Mutating a minibinder against 5-formyltetrahydrofolate cyclo-ligase

The target is 5-formyltetrahydrofolate cyclo-ligase from Euryarchaeota.

Target sequence: MLSKSELRARVKEKMKNLDYSKKNIMDEKIRNNVYKIPEYIDADIIFSYVSKEKEVDTLDLIDHSMTQGKIVCVPLTKKEGNSLEARRIDTLNDLRTGNFNILEPKEGTKIVDPKEIEILFIPGLAFGTGFERLGRGGGYFDRFLLQSTGLKVGLAYEFQIFESLPTQKHDIKMDIIITDERIISHV

Starting binder: MVEILKEMIVMVKQRLYEISQMADEPEDLGEEEQEMMEILTELLLQLMMMNREAERQEEEERRRQ

Folding the sequences together gives this model.
Amino acid sequence: MLSKSELRARVKEKMKNLDYSKKNIMDEKIRNNVYKIPEYIDADIIFSYVSKEKEVDTLDLIDHSMTQGKIVCVPLTKKEGNSLEARRIDTLNDLRTGNFNILEPKEGTKIVDPKEIEILFIPGLAFGTGFERLGRGGGYFDRFLLQSTGLKVGLAYEFQIFESLPTQKHDIKMDIIITDERIISHV
Amino acid sequence: MVEILKEMIVMVKQRLYEISQMADEPEDLGEEEQEMMEILTELLLQLMMMNREAERQEEEERRRQ
């Protein structure tokens, strides 16, 4: 079983060799796989992370979801208490550049109760075929996910999928993992 | 006009990705990335506004038929 450090190095190497044209195609494949699942189609209130450059792109997913009439929630990281809030956005203009050039919701956006969210799109460093999720650090998503009851969907490139991960038994598992090659589910 | 915006969004996303490839850590990202992110958010807003306007015009035309 690879350590977190070894997994990070392998993922970083794969990302370094991934040009934008290929990344864009892989992002589109992942997005199209999301659009096929009934749980997304039927959801009225969704949560998505707002992607950075080296993550599966969610900006088009967010925009598409809003055009479908869905309520879209995105994370706001609060340094005090090391916590994460779900904030409703109605347009992409409700986002601003935050620390480290991360897009985050503006002040005044409505806080949404995590229990109201029907489906959640979640990032990670790596995901396991046992639905394990290894985060990048800080534990903000893990604490937030404990409060939620919706379907938890990991978005990843296939090279981020491993048979086993160095996770703890109490770590939150995904319900579905969607990659550029497949939809990984219990059935 | 919508196609021009889509092309500009792709170019900005590509530049952001290239900048991110030069950084070893997420915290190493600099001023150019911040400027490009601001441009991206503005372009995405403009595209969204144009798409919603087009959808509104199509709905009105359908009602007139």

All structures and binding outcomes here are computed predictions, not measurements.

1. Problem: Are Gln14Glu, in the binder's first helix, and Glu27Gln, in its loop, together a predicted gain or loss against the starting baseline? Solution: Seemingly neither. The pair moves a negative charge from loop to helix. Neither design has a dependable placement on the target, so contacts cannot show whether the mutations are harmless or cancel out.

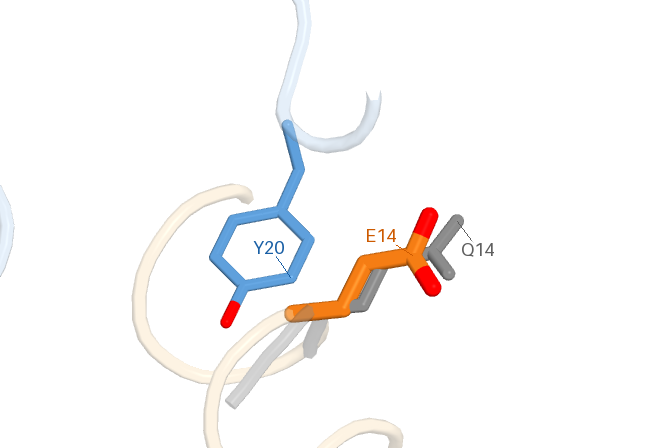
Gln14Glu beside target Tyr20, with the old side chain gray, the new one orange and target residues blue. Here and below, any dashes link polar atoms that lie close in one sampled model; some don't hold up in repeat predictions, and the text doesn't count them.

2. Problem: Do Lys13Gln, in the first helix, and Pro26Asp, in the loop, weaken predicted binding? Solution: Yes, the mutant is predicted to be weaker. It gives up a positive charge and swaps a rigid proline for an acid. Either could matter, but with no reliable pose the contacts offer no explanation.

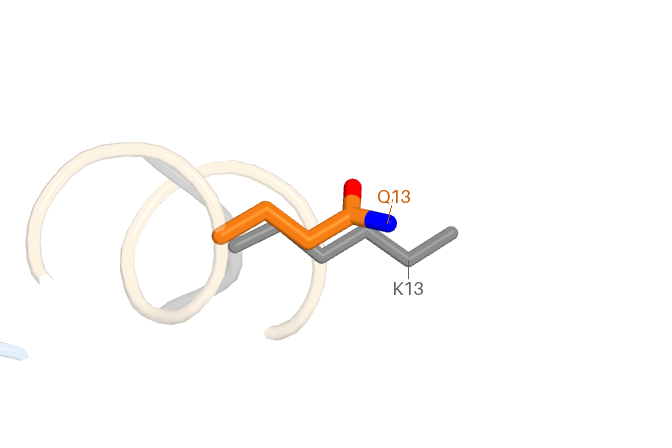
Lys13Gln, with the old binder laid onto the new pose and no target residue close enough to draw.

3. Problem: After Ser20Arg in the first helix and Arg52Asn in the second, is the binder expected to bind more or less avidly? Solution: Less avidly, it seems. A small side chain becomes long and positive, while an existing arginine is lost. The placement remains uncertain, and the two effects cannot be separated.

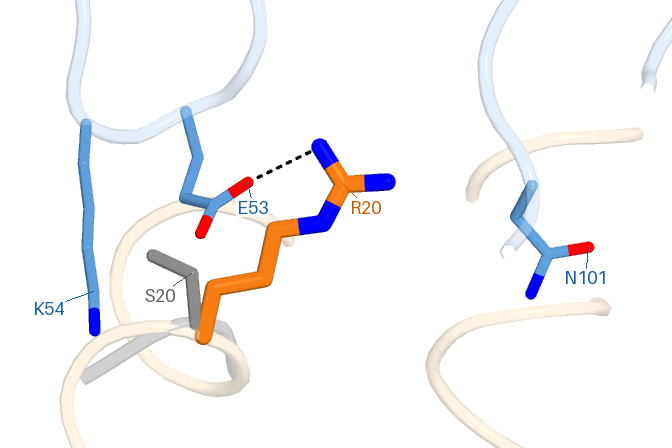
Ser20Arg with target Glu53, Lys54 and Asn101.

4. Problem: Is the mutant with Lys13Glu and, in the second helix, Leu44Phe a gain or a loss? Solution: A predicted loss. One mutation reverses a charge and the other enlarges a hydrophobic side chain. No trustworthy contacts emerge, though both mutants lacking the binder's Lys13 have now fared worse.

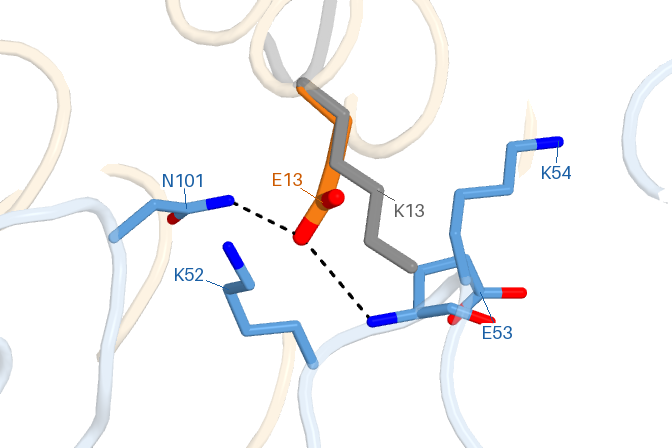
Lys13Glu with target Lys52, Glu53, Lys54 and Asn101, the old binder laid onto the new pose.

5. Problem: Does Val10Leu, in the first helix, make this a weaker binder in the model? Solution: Not weaker, just about equivalent. Leucine keeps the hydrophobic character and adds a little reach, but the binder still finds no definite seat.

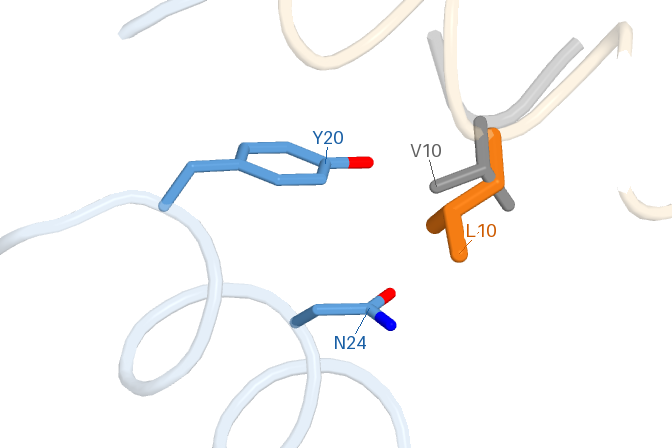
Val10Leu with target Tyr20 and Asn24.

6. Problem: After Met37Asn and Thr41Trp, both in the second helix, is modelled binding more or less avid? Solution: Apparently neither. On neighbouring turns, one side chain becomes shorter and polar and the other large and aromatic. Both designs dock uncertainly, so the tie says little about either position.

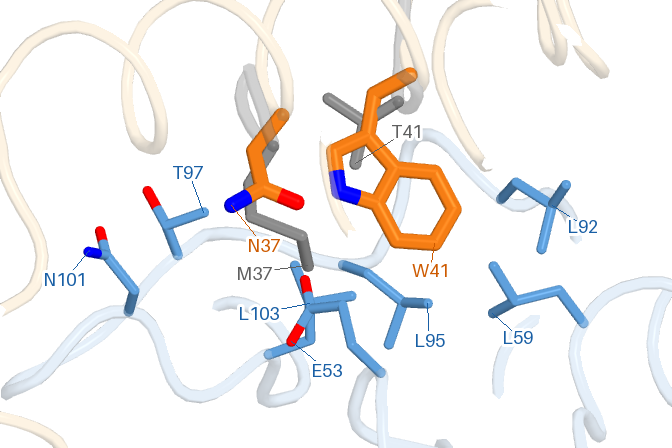
Thr41Trp and Met37Asn with target Glu53, Leu59, Leu92, Leu95, Thr97, Asn101 and Leu103.

7. Problem: Is Lys13Glu alone a gain or a loss? Solution: The model suggests a loss, so the charge reversal is harmful even without Leu44Phe. There are no reliable contacts to compare, but a need for positive charge would fit every mutant tried at this position.

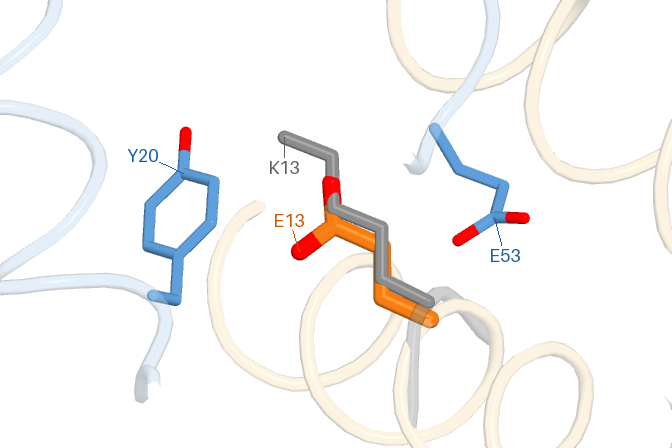
Lys13Glu with target Tyr20 and Glu53, the old binder laid onto the new pose.

8. Problem: Does Tyr17Thr, in the first helix, weaken predicted binding? Solution: Yes, it comes out weaker. Threonine keeps a hydroxyl but lacks the ring's surface and reach, and suits a helix less well. These are only possible reasons, since neither pose is settled.

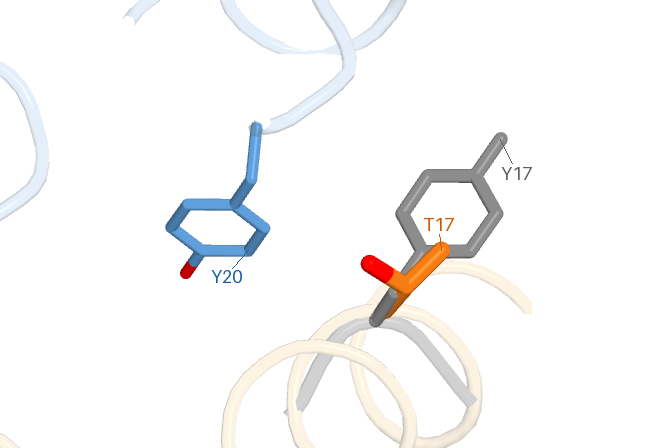
Tyr17Thr with target Tyr20, the old binder laid onto the new pose.

9. Problem: After Glu27Gln alone, is the binder expected to bind more or less avidly? Solution: More avidly, it seems, and this mutant becomes the baseline. A credible pose appears, with the binder's Gln27 grazing target Phe100 and Asn101. A neutral amide may sit beside that aromatic ring more comfortably than a charged carboxylate. The tie in mutant 1 now suggests that Gln14Glu cancels this benefit.

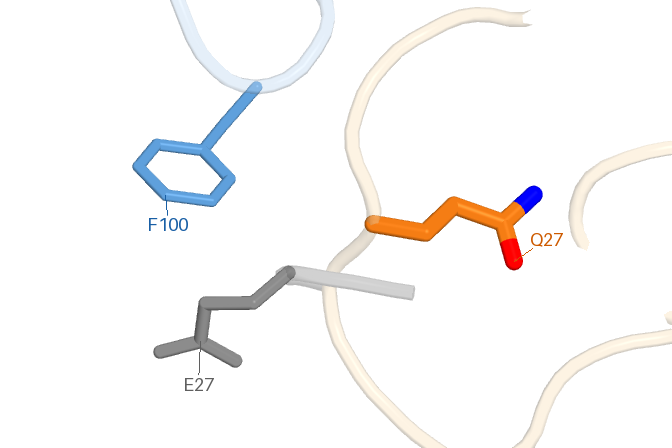
Glu27Gln with target Phe100.

10. Problem: Is Pro26Val, in the loop, a gain or a loss on this baseline? Solution: A predicted loss. The binder's Pro26 makes no lasting contact with the target, yet with valine the pose becomes uncertain. Proline may hold the loop in a useful shape, which would also fit the decline of the mutant carrying Pro26Asp.

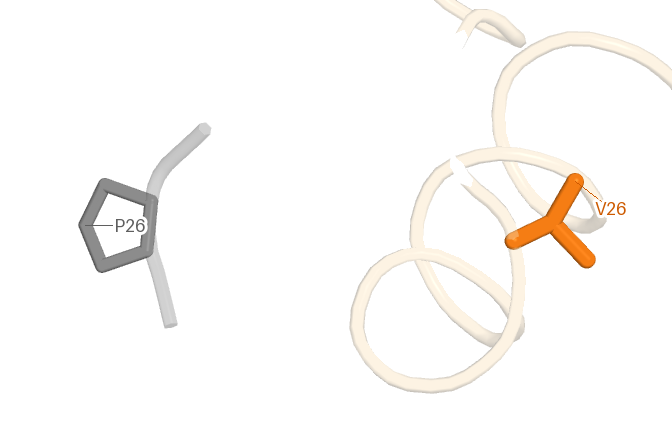
Pro26Val, with the mutant laid onto the earlier pose and no target residue close enough to draw.

11. Problem: Do Val10Phe and Gln14Glu, both in the first helix, weaken predicted binding? Solution: Yes, and by a large margin. In the baseline, the binder's Val10 brushes target Tyr20 and Asn24, while its Gln14 rests against that tyrosine. The mutant has no dependable placement. A charge beside the ring is a plausible cause, given mutants 1 and 9, but the bulkier phenylalanine may contribute.

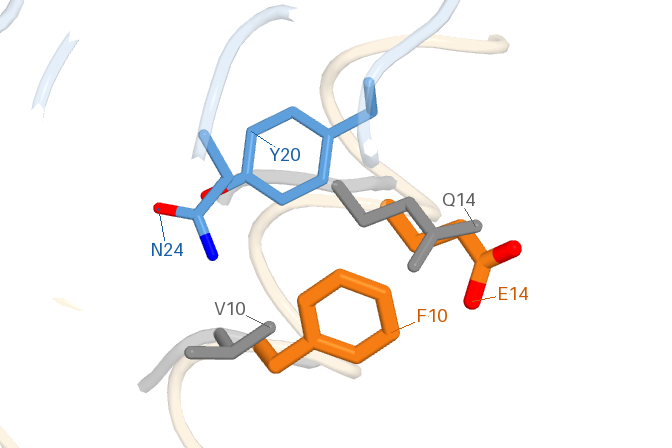
Val10Phe and Gln14Glu with target Tyr20 and Asn24, the mutant laid onto the earlier pose.

12. Problem: After Gln14Asp and, in the second helix, Glu55Asn, is modelled binding more or less avid? Solution: Less avid, it seems. The baseline's Gln14 lies against target Tyr20 and its Glu55 skims target Thr67, whereas the mutant cannot be placed reliably. An acid at binder position 14 again looks unwelcome, although Glu55Asn may share the blame.

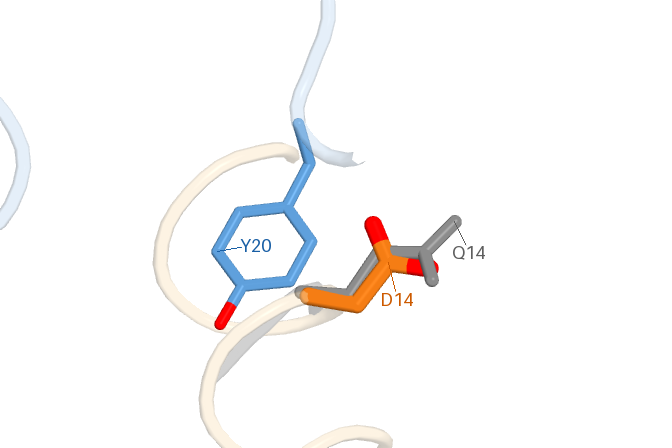
Gln14Asp with target Tyr20.

13. Problem: Are Glu38Asn and Glu55Ile, both in the second helix, a gain or a loss? Solution: A large predicted gain, and both carry forward into the new baseline. The binder's Glu38 has no stable contact, whereas Asn38 lightly meets target Thr97 and Asn101. Ile55 gives up the glutamate's faint touch on target Thr67. The pose also shifts. Binder Asp24 gains a salt bridge to target Lys12, Gln27 settles against target Phe100, and Met37 leaves target Leu103 for Glu53. Binder Leu44 and Leu45 stop packing against target Leu92 and Asn93, respectively. Shedding negative charge may ease the approach to a surface bearing several acids, but neither mutation can be credited alone.

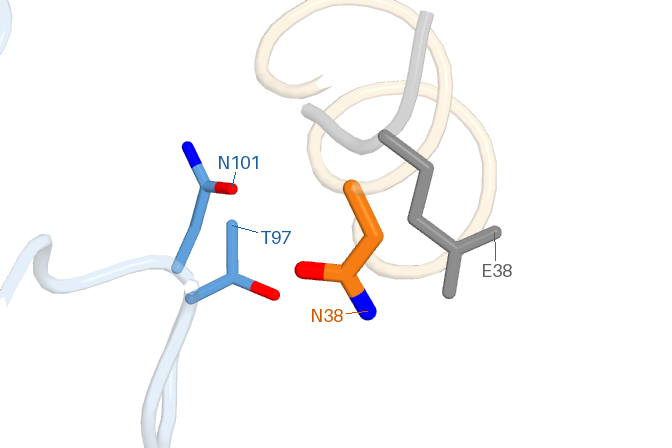
Glu38Asn with target Thr97 and Asn101, the old binder laid onto the new pose.

14. Problem: Does Gln46Asn, in the second helix, weaken predicted binding? Solution: Not weaker, just roughly equivalent, so the baseline stands. The shorter amide loses a glancing contact with target Asn93, and binder Asp24 no longer packs against target Lys12. Position 46 appears to lie at the rim of the interface, where length matters little.

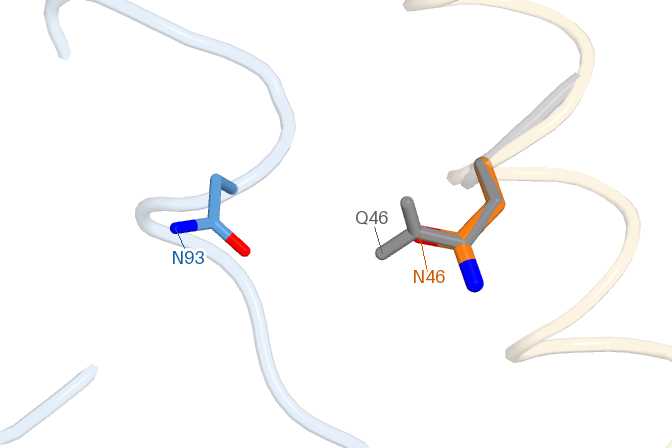
Gln46Asn with target Asn93.

15. Problem: After Val10Phe and Gln21Leu, both in the first helix, is the binder expected to bind more or less avidly? Solution: Apparently neither, and the baseline is kept. Where the binder's Val10 only brushes target Tyr20 and Asn24, Phe10 lies against both and against target Ser21. Leu21 trades the glutamine's hydrogen bond to the backbone of target Met15 for packing on target Lys54. Binder Ser20 also gains packing on that lysine, while binder Tyr17 loses it with target Asp19 and Glu53. The gains and losses may balance. Phenylalanine's tolerance here casts further suspicion on Gln14Glu in mutant 11, although the baselines differ.

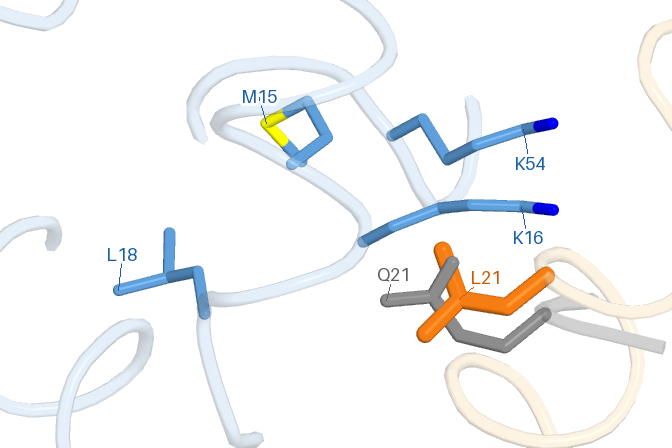
Gln21Leu with target Met15, Lys16, Leu18 and Lys54.

The best design is mutant 13, carrying Glu27Gln, Glu38Asn and Glu55Ile. It is predicted to bind far better than the start, with a confidently modelled interface.

Final binder: MVEILKEMIVMVKQRLYEISQMADEPQDLGEEEQEMMNILTELLLQLMMMNREAIRQEEEERRRQ

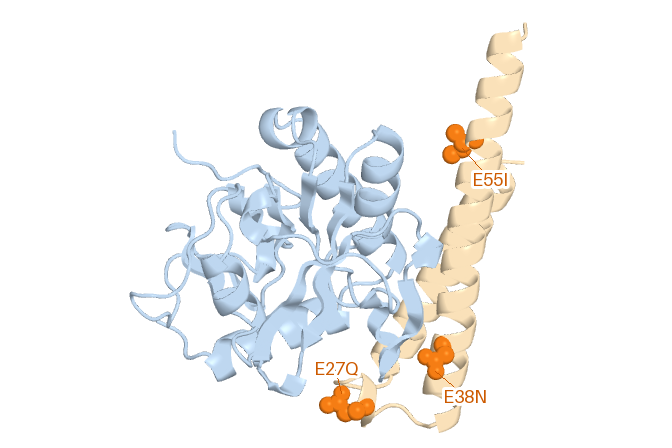
The final complex, target pale blue and binder pale orange, with side chains that differ from the start as orange spheres.

On the binder's first helix, the predictions favor a positive side chain at position 13, where lysine forms salt bridges with target Asp57 and Asp60. They favor neutral glutamine at 14, against target Tyr20, and a large aromatic at 17. There, tyrosine hydrogen-bonds to the backbone of target Met15 and Leu18 and packs against a patch including target Tyr20, Lys23 and Glu53.

Around the loop, binder Ser20, Ala23 and Asp24 make backbone hydrogen bonds with target Lys54, and Asp24 pairs with target Lys12. Target Phe100 is covered by uncharged binder residues: Pro26, Gln27 and Gln34.

On the second helix, hydrophobic Leu45, Met48 and Met49 together cover target Leu59, Leu92, Leu95 and Leu103. Binder Thr41 and Glu42 hydrogen-bond to target Asn101 and Thr97, respectively, and binder Arg52 pairs with target Asp63. Most of these roles rest on the final model alone, without a mutant that isolates them.

Overall, the predictions favor avoiding acids at binder positions 13, 14 and 27, keeping Tyr17 and Pro26, and replacing the glutamates at 38 and 55 with asparagine and isoleucine together. Extra bulk at position 10 shows no predicted benefit in the mutants tried.